An aspartate on a helix of the octopus CS domain-containing protein sits at the center of this site, where the starting minibinder meets it with salt bridges, a hydrogen bond and nonpolar contact.

Target: MSNSTMEVKEPESVITEEIDLLTVRVNLSIPGLHVKKSFMPFTKQKPHNAKVSVKFEERRLEVDVIIEKKNVNYQFKIKKLPGAIIDCAEQYEKDKIILTLTKKAEESWVASLDDGLETDI

Starting binder: RRLRNARPPGGFADTPAGKRIRKFAIAKIDDLANRKKMARELMEKNKGDPKILAELQSIIDDIDAEYAKYLSLYNLASQ

Backbone model:
Amino acid sequence: MSNSTMEVKEPESVITEEIDLLTVRVNLSIPGLHVKKSFMPFTKQKPHNAKVSVKFEERRLEVDVIIEKKNVNYQFKIKKLPGAIIDCAEQYEKDKIILTLTKKAEESWVASLDDGLETDI
Amino acid sequence: RRLRNARPPGGFADTPAGKRIRKFAIAKIDDLANRKKMARELMEKNKGDPKILAELQSIIDDIDAEYAKYLSLYNLASQ
């Protein structure tokens, strides 16, 4: 059996928007991400063809998406967010991951977002 | 490395006018956020005075309305 090396890629696009003084939304475009929804009411769509890991700390955010059939690992890592967060909620759609960040305090990140987020990749 | 939102090539965001408007909106947003923080600190100091709290809440409501305006301006100037 030959070893295969998974290609590491950045999301196709990353759009980060301040929604209000407590909320920031991060949209990650992930080509090839498929989702499955249950027929049960009130259920969220979940990744069907990928393993997704979203980890956050006070000022750090890391996303890993492995799509084995495409031999690709999408990675998005922010070493130092403009401020502290207390939550990161995930929503999945076809070709997209939406992260809703809740800030620890009411503050604006618009200046920092305009200047750009410090990324690890 | 710094990651900014992608913008259409040759769009308004890349023009001198677009850049100037975004800087203006950012300054307004930062000022409003700071004023809201100060208003909340004053509310904490005056927890026992309902008239002062009502005045401060009205100030906060006005700040929130202006913040929404300048956030919208920033987003429009970013296209």

That aspartate is target D114, and its surroundings are largely acidic. The 79-residue binder lays its N-terminal loop along target D115 to I121, while its two helices reach target E106, V110, D114 and the region around E18. All structures and binding changes here come from computational prediction, with nothing measured at the bench. Mutations always refer to the binder, and each mutant is built on the running best.

## Mutant 1: L3A/A39V

Binder L3, in the loop, makes a backbone hydrogen bond with target L117; A39, in helix 1, has no steady target contact. The modelled interaction gets stronger, and this mutant becomes the running best. Binder A3 keeps the bond and settles against target V14, while V39 stays off the interface. A smaller residue may seat the loop better, though neither mutation is tested alone.

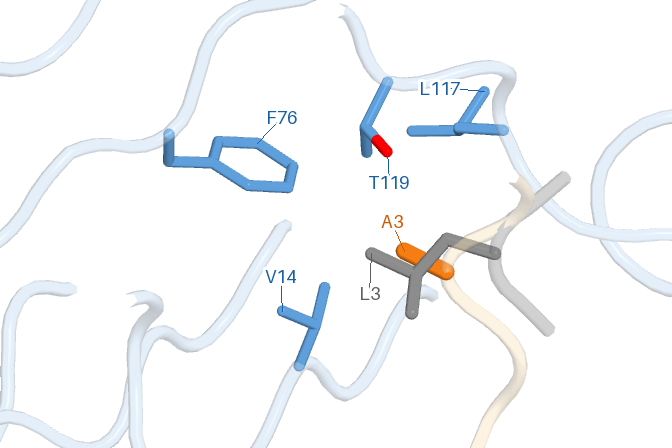
L3A near target V14, F76, L117 and T119, with the old side chain gray, the new one orange and target residues blue. Dashes in these pictures mark polar contacts in a single prediction; the description keeps to bonds found in a majority of the models.

## Mutant 2: R4V/Y67R

Binder R4 forms a salt bridge with target D115 and hydrogen-bonds to its backbone. Binder Y67, in helix 2, hydrogen-bonds to target E18 and rests on D20 and L21. The mutant is predicted to bind far worse. It has no reliable placement, and losing either set of contacts could be responsible.

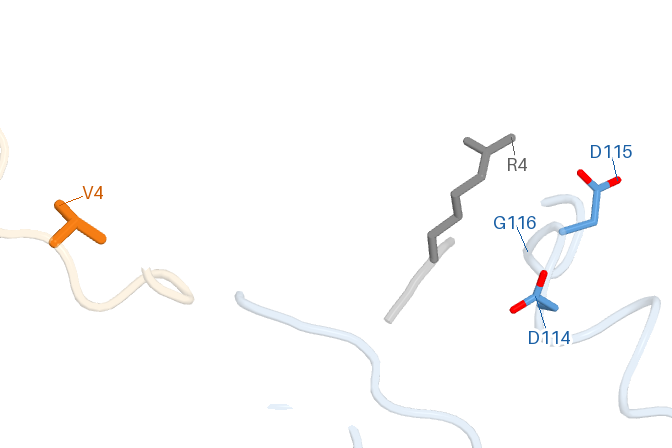
R4V laid onto the earlier pose, beside target D114, D115 and G116.

## Mutant 3: R40D

In helix 1, binder R40 forms a salt bridge with target E106. Reversing its charge is predicted to destabilize the complex greatly. No dependable pose emerges, plausibly because an attraction becomes a repulsion between carboxylates.

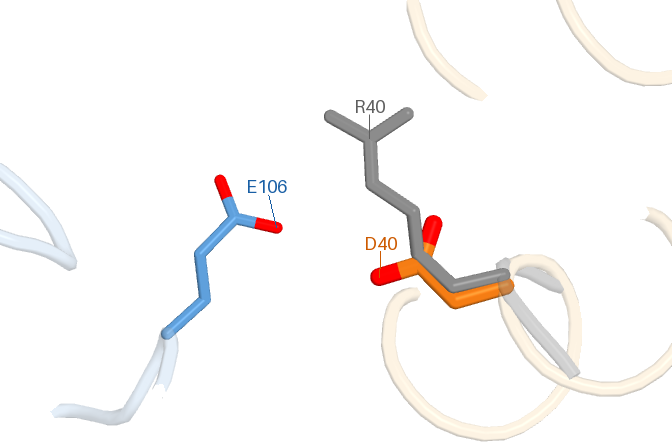
R40D laid onto the earlier pose, beside target E106.

## Mutant 4: R2L/K36V

Binder R2 pairs with target D115 and hydrogen-bonds to the G116 backbone; binder K36, in helix 1, pairs with target E106. This is a much poorer predicted binder, with an uncertain position on the target. Each mutation removes a salt bridge, so either or both may matter.

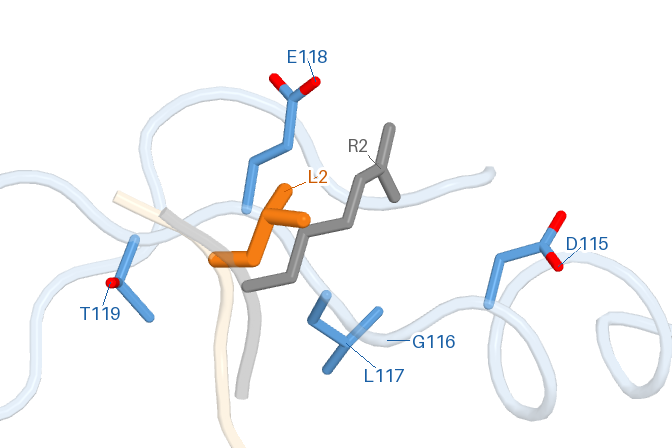
R2L beside target D115, G116 and E118.

## Mutant 5: G18A

Binder G18 lies in helix 1 without a lasting target contact. The modelled interaction gets far weaker, and the binder cannot be placed confidently. Contacts do not explain this; the added methyl may crowd the binder's own fold.

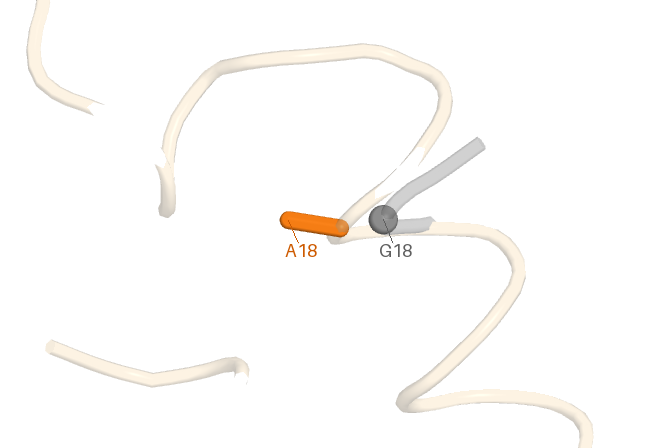
G18A, with no target residue close enough to draw.

## Mutant 6: A6G/L71V

Binder A6, in the loop, grazes target V14 and I15, and binder L71, in helix 2, brushes target E18, I19 and V110. Together the mutations are expected to hurt badly, leaving no trustworthy pose. Such light contacts explain little, though glycine may loosen the loop and valine suits helices less than leucine does.

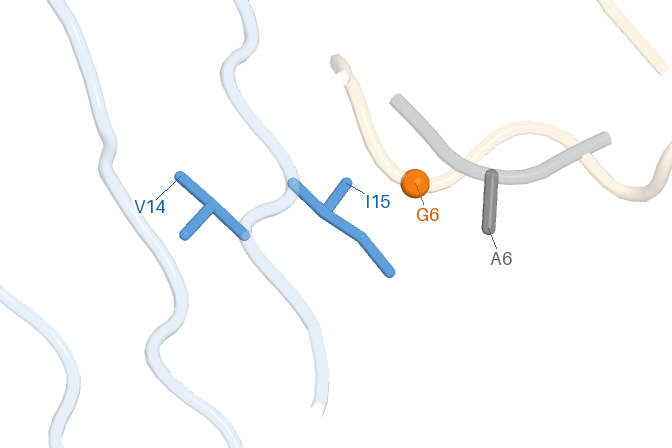
A6G near target V14 and I15.

## Mutant 7: I29V

From helix 1, binder I29 presses against target V110. Valine here is predicted to bind much worse. The pose becomes uncertain with just one carbon removed, suggesting that this hydrophobic contact needs isoleucine's reach.

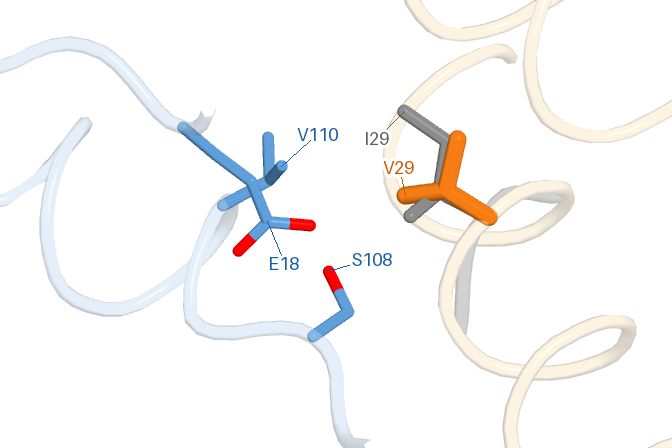
I29V near target E18, S108 and V110.

## Mutant 8: A3E

Binder A3 touches target V14 and shares a backbone hydrogen bond with target L117. Glutamate is predicted to destabilize the complex severely, and no clear arrangement remains. Unlike alanine or leucine, it probably forces a charge into a mostly nonpolar spot near acidic target E10.

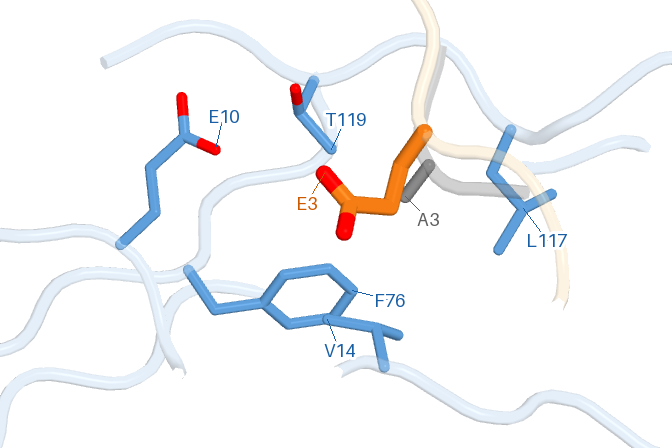
A3E among target E10, V14, F76, L117 and T119.

## Mutant 9: P8S/Y70H

Neither binder P8, in the loop, nor Y70, in helix 2, touches the target consistently. The mutant is a better predicted binder and becomes the running best. The new residues also lack steady contacts, but binder L71 now leans on target E18. An indirect adjustment of the fit is plausible, from either mutation or both.

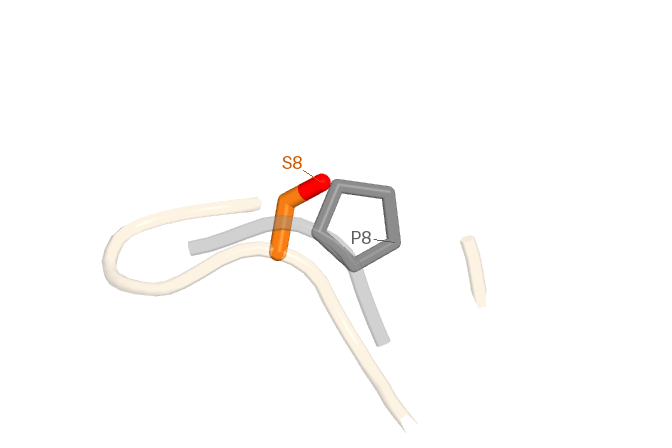
P8S, with no target residue near enough to show.

## Mutant 10: D30E/Y67F

Binder D30, in helix 1, lightly touches target S108 and A111; binder Y67 hydrogen-bonds to target E18 and lies against D20 and L21. The modelled interaction gets weaker. Binder F67 contacts all three of tyrosine's partners without the hydrogen bond, E30 grazes only target A111, and binder I26 gains contact with target V110. The missing hydroxyl is a likely cause, although D30E may contribute.

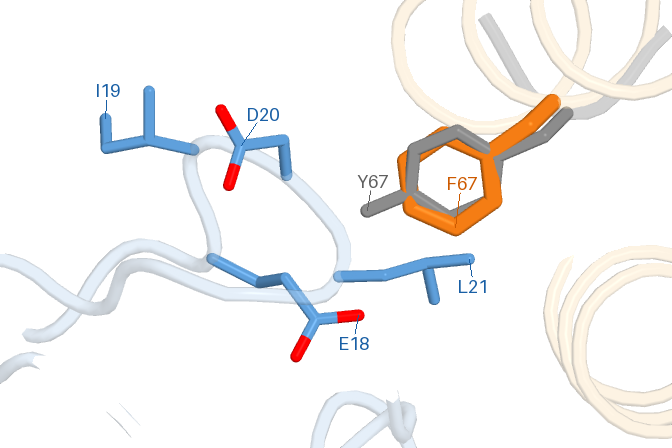
Y67F beside target E18, I19, D20 and L21.

## Mutant 11: R2H/I26M

Binder R2 runs along target D115 to E118, forming salt bridges at both ends; binder I26, in helix 1, sits against target A111 and D114. The pair is expected to hurt greatly, and the prediction settles on no firm pose. Histidine, shorter and mostly neutral, probably cannot keep those bridges, but methionine may also fit poorly.

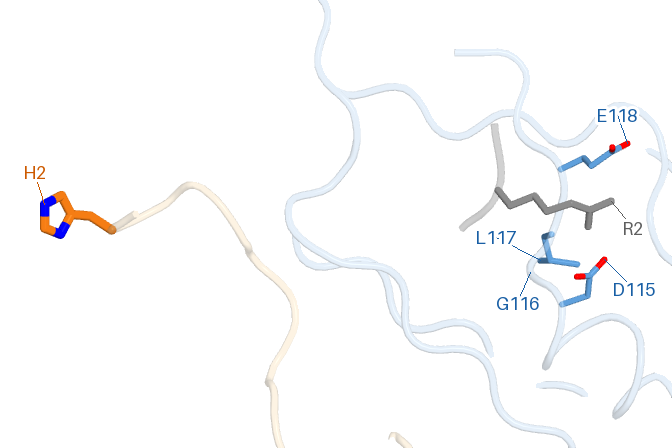
R2H laid onto the earlier pose, along target D115 to E118.

## Mutant 12: K45E

Binder K45, in helix 1, has no regular partner on the target. The mutant is predicted to bind better and becomes the running best. E45 has no partner either, so contacts leave the gain unexplained; charge balance within the binder might improve.

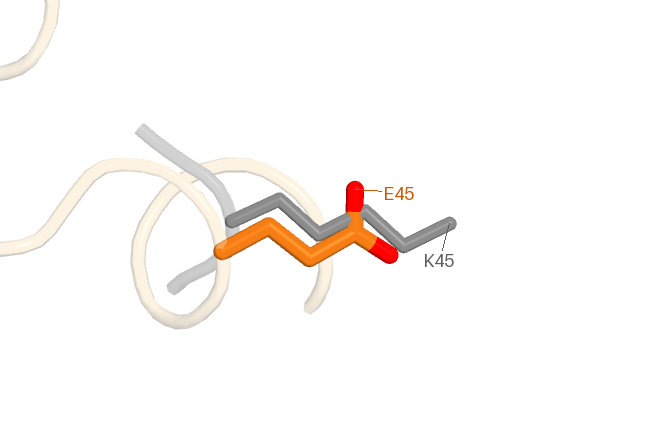
K45E, with no target residue within drawing range.

## Mutant 13: R7K

Binder R7 reaches from the loop to form a salt bridge with target D114. Predicted binding is essentially unchanged, and the running best keeps arginine. K7 makes no steady contact, so this bridge seems dispensable, perhaps because binder R22 also pairs with target D114.

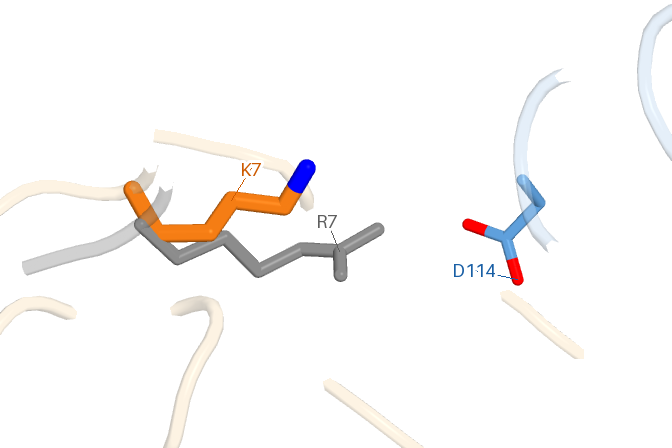
R7K near target D114.

## Mutant 14: N5W

Binder N5, in the loop, touches target I15 and hydrogen-bonds to target T16. The modelled interaction holds about level, so the mutation is not kept. W5 instead lies against target E17, E18, V110 and L113, while binder R2 loses its close packing with target D115. New surface contact may roughly offset the lost hydrogen bonds.

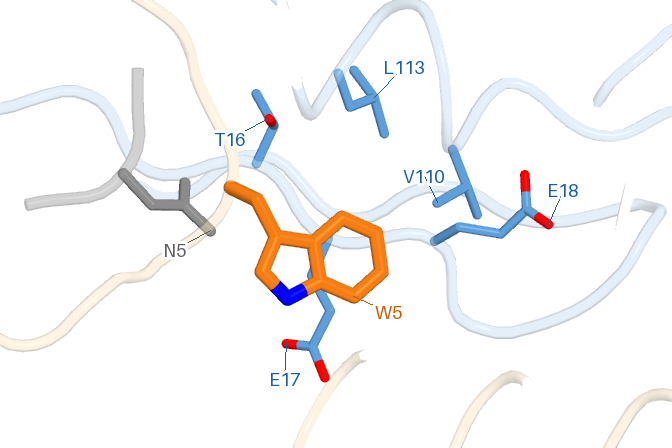
N5W with the old binder laid onto the new pose, near target T16, E17, E18, V110 and L113.

## Mutant 15: R1Q/A17E

Binder R1 forms a salt bridge with target E10 and backbone hydrogen bonds with target T119; binder A17, in helix 1, makes no lasting contact. The result is a far poorer predicted binder that cannot be positioned reliably. Losing the terminal arginine's charge is a plausible cause, but A17E cannot be excluded.

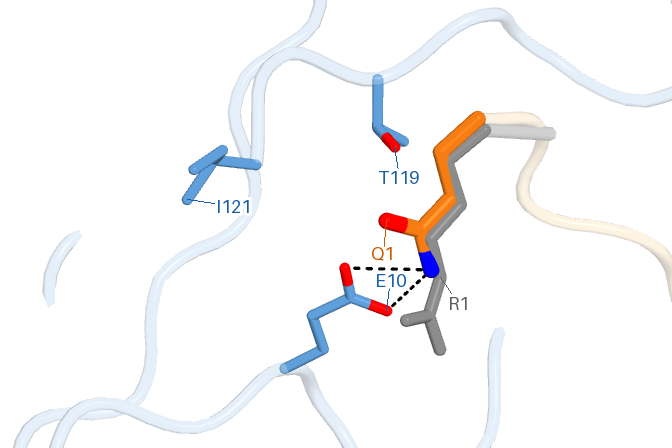
R1Q near target E10, T119 and I121.

## Mutant 16: A3L/Y74F

Binder A3 contacts target V14 and the L117 backbone. Binder Y74, in helix 2, rests on target V110 and D114 and hydrogen-bonds to the latter. The mutations are predicted to destabilize the complex. L3 keeps alanine's contacts and adds target F76 and T119, F74 loses only the hydrogen bond, and binder R2 no longer packs against target D115. Either the missing hydroxyl or a loop shifted by leucine could account for this.

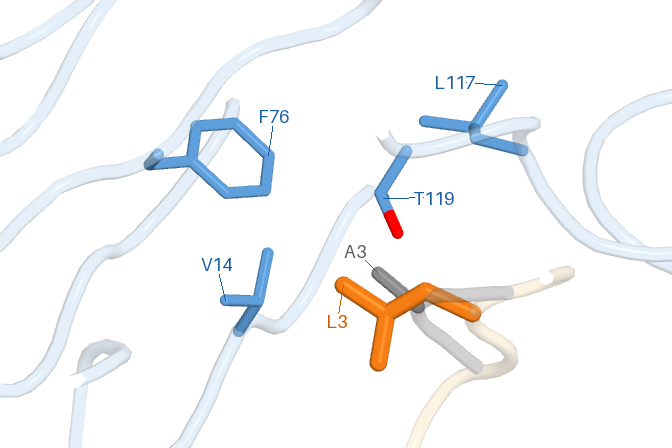
A3L among target V14, F76, L117 and T119.

## The final design and its target

The overall best is mutant 12, which carries L3A/P8S/A39V/K45E/Y70H. It is predicted to bind far better than the start, with a confidently modelled interface.

Final binder: RRARNARSPGGFADTPAGKRIRKFAIAKIDDLANRKKMVRELMEENKGDPKILAELQSIIDDIDAEYAKHLSLYNLASQ

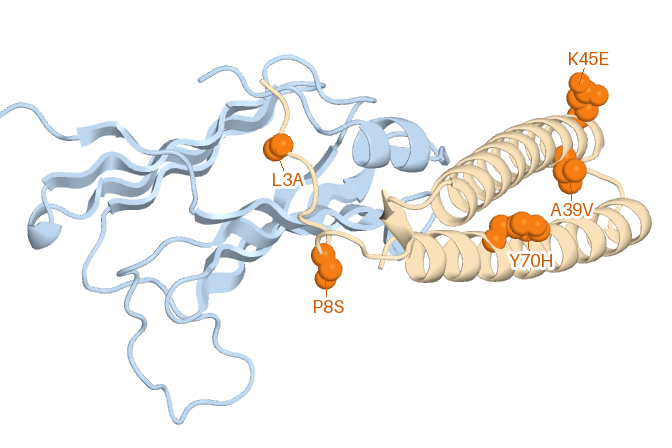
The final complex, with the target pale blue, the binder pale orange and side chains that differ from the start as orange spheres.

The predictions favor positive side chains facing the target's acids: binder R1 at target E10, R2 at D115, R22 at D114, and K36 and R40 at E106. Of these, only R40 is tested alone. The binder loop also holds the target backbone through positions 1 to 5. Position 3 appears to suit a small nonpolar residue, while position 5 tolerates tryptophan and position 7 lysine.

On the helices, the predictions favor binder I29 against target V110. Paired mutations also suggest keeping binder I26 against target A111, and tyrosines at 67 and 74, whose hydroxyls reach target E18 and D114. Positions off the interface matter too, with glycine preferred at 18 and glutamate at 45.

The changes to avoid, by these predictions, are acids at binder positions 3 and 40, a shorter side chain at 29, and replacements that strip charge from the first loop arginines or hydroxyls from the interface tyrosines.